Mutating a nanobody against a Knr4/Smi1-like protein

The target is a Knr4/Smi1-like domain-containing protein from Bacillales.

Target sequence: MDERIIIMIENYGEEDDFFGEVLEKYINNAEEKLRVQFPRSYREFIQKYGSGGICGVELEGVQGKLGASVVDATERWRKLGLDMNLIVIEDSGEFVKCMYCADNNDGRVFSWGREGTDLSPRYNIFDDYVIDIFQEAIDNL

Starting nanobody, numbered sequentially along the chain: QLQLVESGGGLVQAGGSMRLSCAASRNVRSFEVGWHRQAPGKQRELVAKIGVSWSDYADSVKGRFTISRDNTKNTVYLQMNSLKVEDTAVYYCAAYFVRSKKWYWGQGTQVTVSS

Here is the predicted structure of the unmutated complex.
């Protein structure tokens, strides 16, 4: 996990901004339900933080015995036509941020709209996305 | 500091329906959120609770009450159907953060069911 993310969380995060650490079995269950393998960077985020974000940012993830918001969000958007190799990591209302999870994937992040038939590439890896949205939220304080 | 504000209570005839809303000051997706109620002279009791992917109910309300959430509005609902006089109580929204074992409570909303 990029150290900048940890520093931003330390400086701006509150304890209940994130679910917290998640046991491997819950992450494996989420992967199984979605029929994907999570990119390493995303898996590391879930392991340490579960879900959530600083300054009002709301990343989908896994919440242990409470469930898995990434599963619920992804299944909802798959019913609307989202590709089976994509998972939803943030729903901003007009668009979702989704992440590619096929073999050889690096966690590329795309934007996909409600009307959308086209994916808009935004970030090469999950950590780059998190750094950008956390910094944007900090800057808008 | 999570704040919870209930609304939707009032007077309703037995057999009627009512929807309570609990507006949260922030996202509560990582919390266990529930509705509790307290009738006069009785202990506060759990009515319904909702996790991320599940919901659960007290036996006395199963089949009549439905808890749900709208994460885009940071709001949790309690749909109450087939109301009975014994459902009369102050209804409280509560959120529980499992990691810190901390509870957050609303101020409550009165529900009165008349025969």

Every structure and outcome here is a prediction, and none rests on a binding measurement.

What happens when p.Glu32Gln/p.Tyr104Ile alters the binder's CDR1 and CDR3 loops together? Predicted binding is far weaker. In the starting design, our first baseline, Glu32 grazes target Leu66 and Tyr104 hydrogen-bonds to target Asp16. The variant gives up a negative charge and a hydrogen-bonding ring, and it cannot be placed reliably on the target. Neither mutation can be blamed alone.

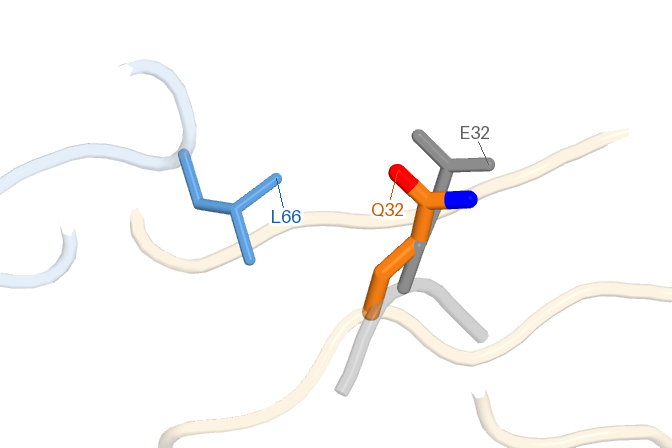
The p.Glu32Gln site, with the old side chain gray, the new one orange and target Leu66 blue. These views use one predicted model apiece and draw its polar contacts as dashes; the description keeps to bonds found in a majority of the models.

How does p.Phe97His, a more polar ring in CDR3, fare? It is predicted to boost binding and joins the baseline. Phe97 lies against target Asp16 and Phe19; histidine keeps the Asp16 contact and trades the other for a hydrogen bond to the target's Phe18 backbone. A polar ring plausibly suits this acidic loop. Elsewhere, binder Glu32 and Tyr104 gain packing, while Ser53 loses its bond to target Asp72.

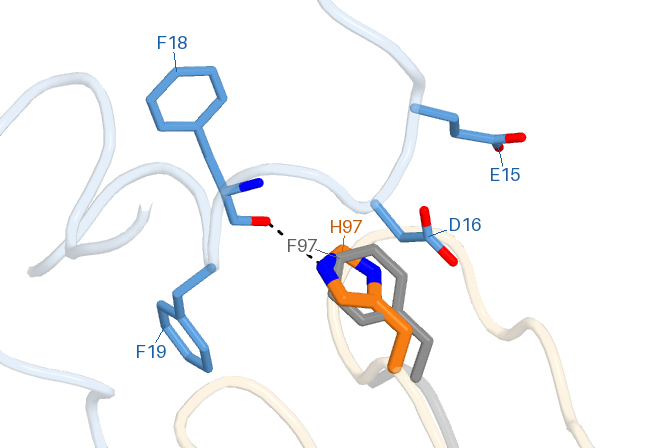
The p.Phe97His site beside target Glu15, Asp16, Phe18 and Phe19.

What does p.Arg99Tyr do in CDR3? Predicted binding is about the same, so arginine stays. Tyrosine gives up a hydrogen bond to the target's Glu21 backbone and rests against Gly20 as well as Glu21, perhaps an even exchange.

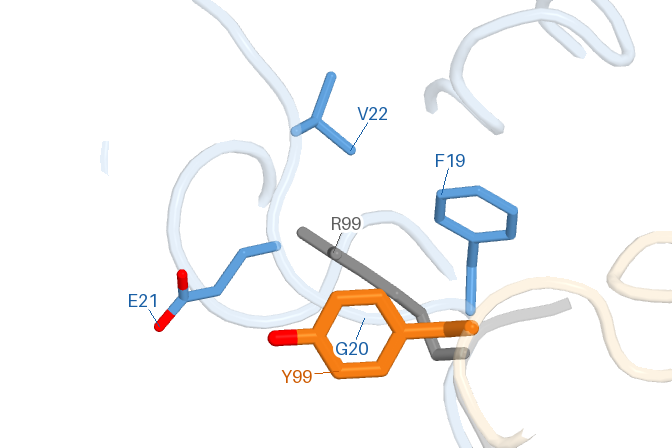
The p.Arg99Tyr site with target Phe19, Gly20, Glu21 and Val22.

What if p.Glu32Arg reverses a charge in CDR1? The modelled interaction gets much weaker. Glu32 sits against target Leu66 in the baseline, whereas the variant has no dependable bound arrangement to inspect. Both variants that remove this glutamate fare badly, suggesting that its charge or shape matters, although its contacts do not show why.

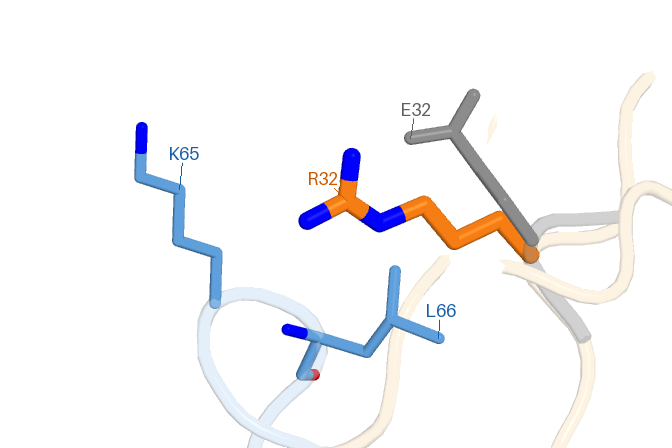
The p.Glu32Arg variant overlaid on the earlier design's pose, near target Lys65 and Leu66.

Does one extra carbon in CDR2, from p.Val52Leu, make a difference? The predicted effect is positive, and leucine is kept. Both residues nestle against target Gln63 and Leu66 through Ser69, with a backbone-to-backbone hydrogen bond to Leu66. Leucine may fill the space more snugly, but the unchanged partners leave that uncertain. Binder Arg26 also loses its salt bridge to target Asp17.

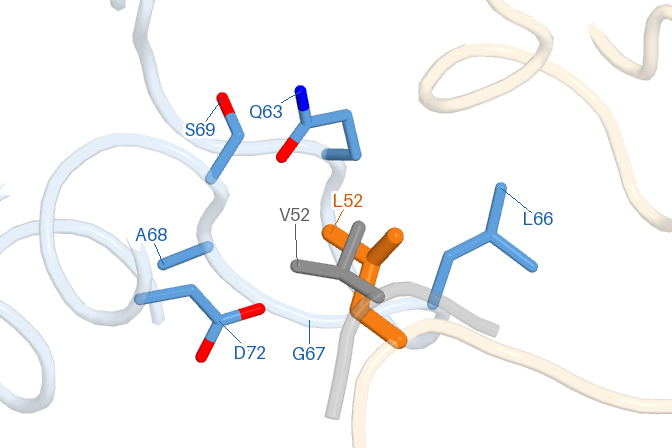
The p.Val52Leu site among target Gln63, Leu66 through Ser69, and Asp72.

What follows from p.Ser30Asn in CDR1? Predicted binding is stronger, and Asn30 enters the baseline. Serine hydrogen-bonds to the target's Ser51 and Phe19 backbone. Asparagine still lies against Phe19 but bonds to the target's Ser51 backbone and Gln63. Its longer amide, both donor and acceptor, seems suited to bridging these sites.

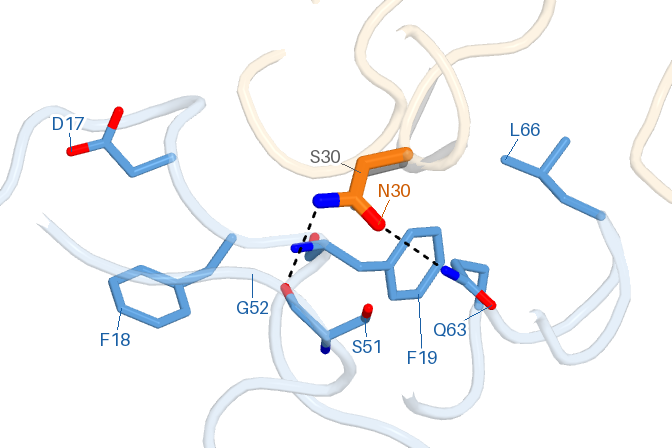
The p.Ser30Asn site, with target residues including Phe19, Ser51 and Gln63.

How do the rings of p.Asn30Trp/p.Trp54Phe perform in CDR1 and CDR2? The variant is far inferior by the score. Trp30 spreads over the target surface around Phe19 and bonds to the Asp17 backbone, but loses asparagine's hydrogen bonds. Phe54, lacking a ring nitrogen, loses the bonds to the target's Lys65 and Leu66 backbone, and binder Leu52 sheds some packing. Either mutation could be responsible.

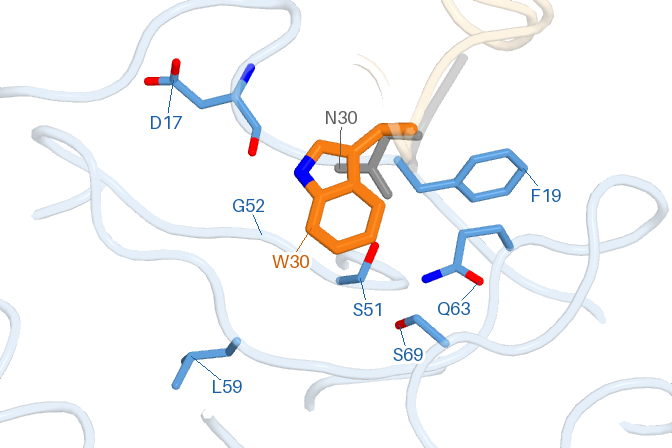
The p.Asn30Trp site, with target residues including Asp17, Phe19, Ser51 and Gln63.

What about p.Asn30Phe/p.Phe31Ile, at adjacent CDR1 positions? The pair is predicted to diminish binding. Phe30 touches target Ser51, Gly52, Gln63 and Ser69 without hydrogen bonding, while Ile31 loses Phe31's contact with target Asp16 and only brushes Leu66. The two effects cannot be separated here.

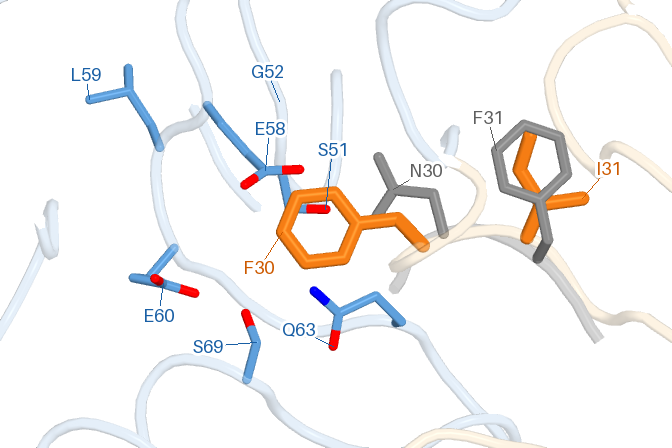
The p.Asn30Phe/p.Phe31Ile sites, with target residues including Ser51, Gly52, Gln63 and Ser69.

Where does p.Leu52Tyr/p.Arg99Tyr lead, with tyrosines in CDR2 and CDR3? The modelled interaction gets weaker. Tyr52 keeps leucine's partners and adds target Asp72, and Tyr99 again forfeits the bond to target Glu21. Binder Asn30 also rearranges its bonds and lets go of target Gln63. Since p.Arg99Tyr is neutral on an earlier baseline, bulk at position 52 is the likelier cause, though unproven.

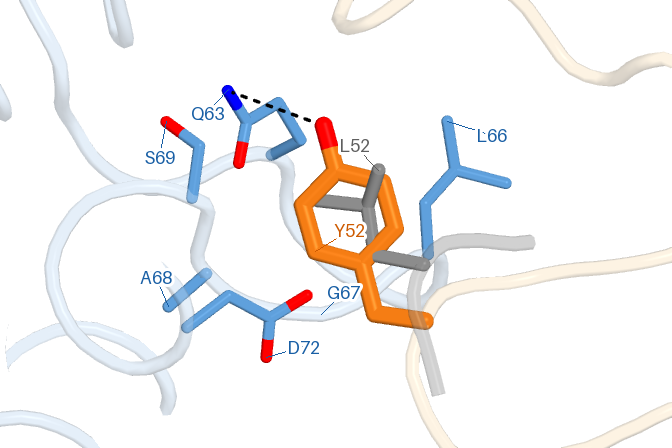
The p.Leu52Tyr site among target Gln63, Leu66 through Ser69, and Asp72.

And p.Asn30Phe by itself? Its predicted effect is negative. The ring meets target Asp16, Phe18, Phe19 and Gln63 but cannot make the amide's hydrogen bonds. It also seems to disturb its binder neighbours: Arg29 loses its salt bridge to target Glu60, and Phe31 and Glu32 lose packing. New polar contacts elsewhere apparently do not compensate.

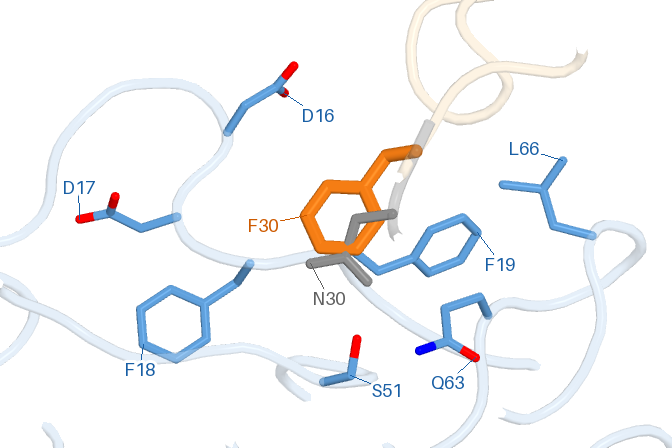
The p.Asn30Phe site, with target residues including Asp16, Phe18, Phe19 and Gln63.

What comes of removing a CDR2 side chain through p.Ser53Gly? Predicted binding hardly moves, and serine remains. In this baseline Ser53 only skims target Leu66, and glycine makes no lasting contact, so there seems little to lose.

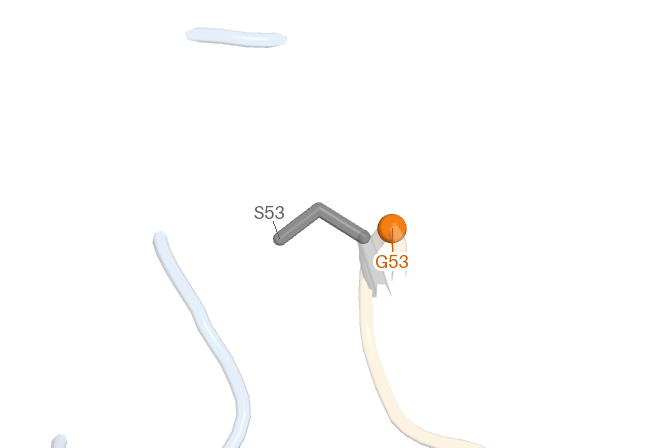
The p.Ser53Gly site, with no target residue near enough to draw.

How does CDR3 respond to the rigid ring of p.Val98Pro? The variant is roughly level by the score and is not adopted. Valine has no consistent partner, whereas proline reaches target Phe19 and Leu66. Added contact alone does not ensure a predicted gain.

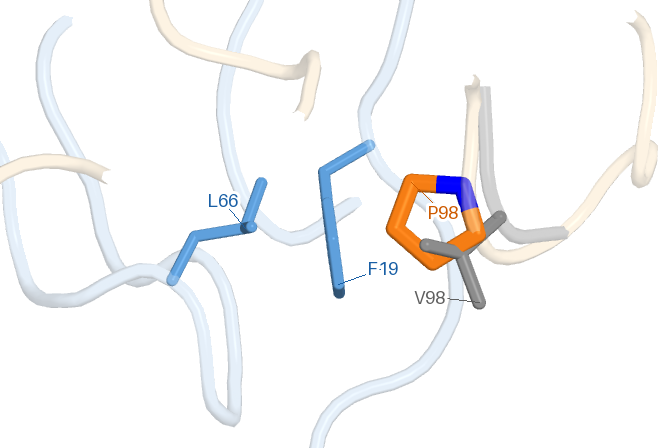
The p.Val98Pro site beside target Phe19 and Leu66.

What if the ring at position 30 carries a hydroxyl, as in p.Asn30Tyr? Predicted binding is much weaker. Tyrosine hydrogen-bonds to target Ser51, including its backbone, but no longer to Gln63. Binder Arg29, Phe31 and Glu32 lose the same contacts as with phenylalanine alone. Every variant with an aromatic residue here falls behind, suggesting that the site needs compactness as well as polarity.

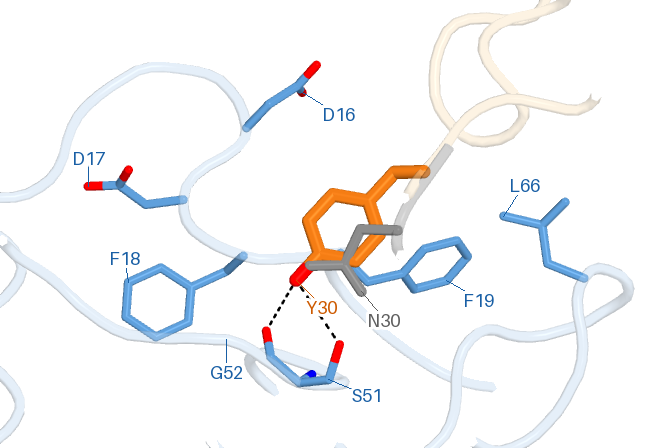
The p.Asn30Tyr site, with target residues including Asp16, Phe18, Phe19 and Ser51.

What is the effect of shortening a CDR3 side chain with p.Tyr104Ser? The modelled interaction is essentially unchanged, and tyrosine stays. Serine loses the hydrogen bond to target Asp16, so that bond appears dispensable. This points toward Glu32 as the sensitive position in p.Glu32Gln/p.Tyr104Ile, although isoleucine need not behave like serine.

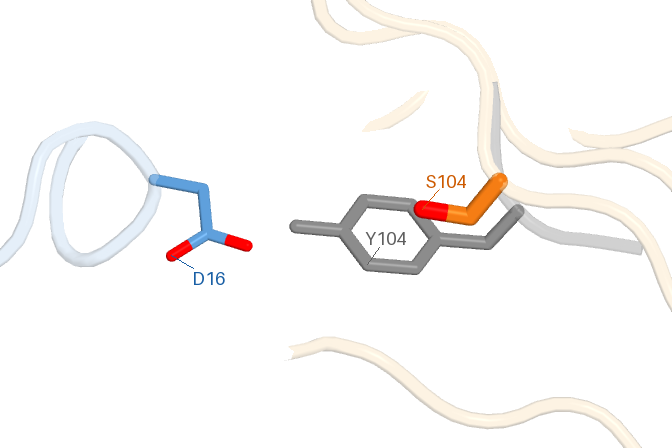
The p.Tyr104Ser site beside target Asp16.

How does p.Gly51Ala/p.Arg99Lys play out across CDR2 and CDR3? It is superior by the score, and both mutations are carried forward. Alanine's methyl group rests on target Leu66, which glycine scarcely reaches. Lysine retains arginine's charge, its contact with target Phe19 and its bond to the Glu21 backbone, and adds Gly20. Around target Leu66, binder Ser53 gains backbone hydrogen bonds while Leu52 and Trp54 lose contacts. The gain cannot be assigned to either mutation alone.

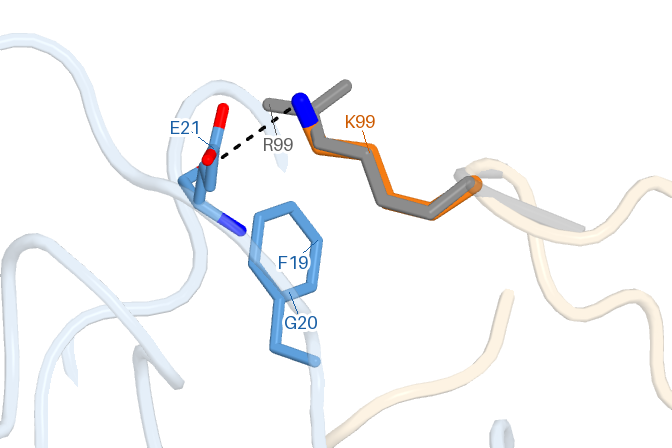
The p.Arg99Lys site with target Phe19, Gly20 and Glu21.

What does the CDR1 charge reversal p.Arg29Glu bring? The predicted effect is about neutral, and arginine is retained. Salt bridges to target Glu58 and Glu60 give way to a negative charge near Glu60. That would ordinarily be unfavorable, so the contacts do not explain the result.

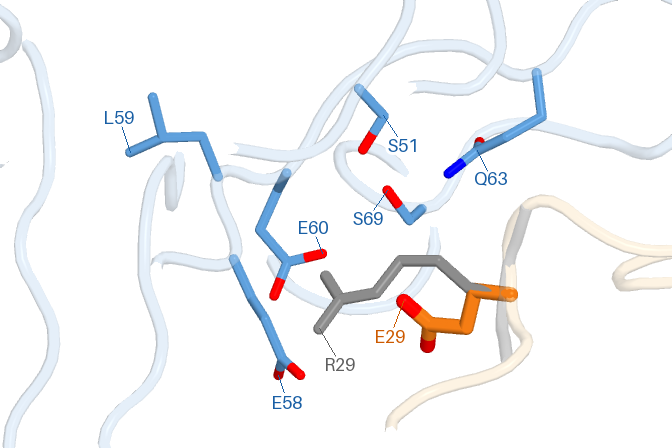
The p.Arg29Glu site, with target residues including Glu58 and Glu60.

The best design overall carries p.Ser30Asn/p.Gly51Ala/p.Val52Leu/p.Phe97His/p.Arg99Lys. Its predicted binding is far stronger than the starting nanobody's, and its interface is modelled with confidence.

Final sequence: QLQLVESGGGLVQAGGSMRLSCAASRNVRNFEVGWHRQAPGKQRELVAKIALSWSDYADSVKGRFTISRDNTKNTVYLQMNSLKVEDTAVYYCAAYHVKSKKWYWGQGTQVTVSS

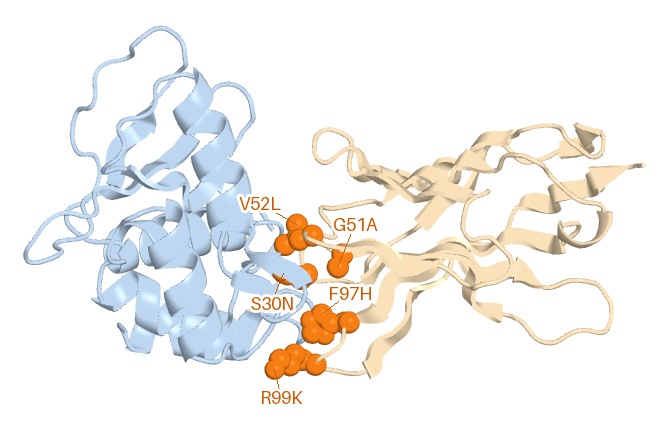
The final complex, with the target pale blue, the binder pale orange and the side chains that differ from the start as orange spheres.

The predictions favor a binder that engages both the target's acidic loop from Glu14 to Glu21 and its stretch from Gln63 to Ser69, often through hydrogen bonds to the target backbone. On the binder, that means a compact amide at position 30, a medium aliphatic side chain at 52, a polar ring at 97 and glutamate retained at 32. Ala51 and Lys99 are favored as a pair. Phe31 and Trp54 are prudent to keep, though neither is tested alone, while positions 29, 53, 98 and 104 each tolerate a substitution. The predictions argue against aromatic residues at 30, replacing Glu32 and, less certainly, a bulky ring at 52.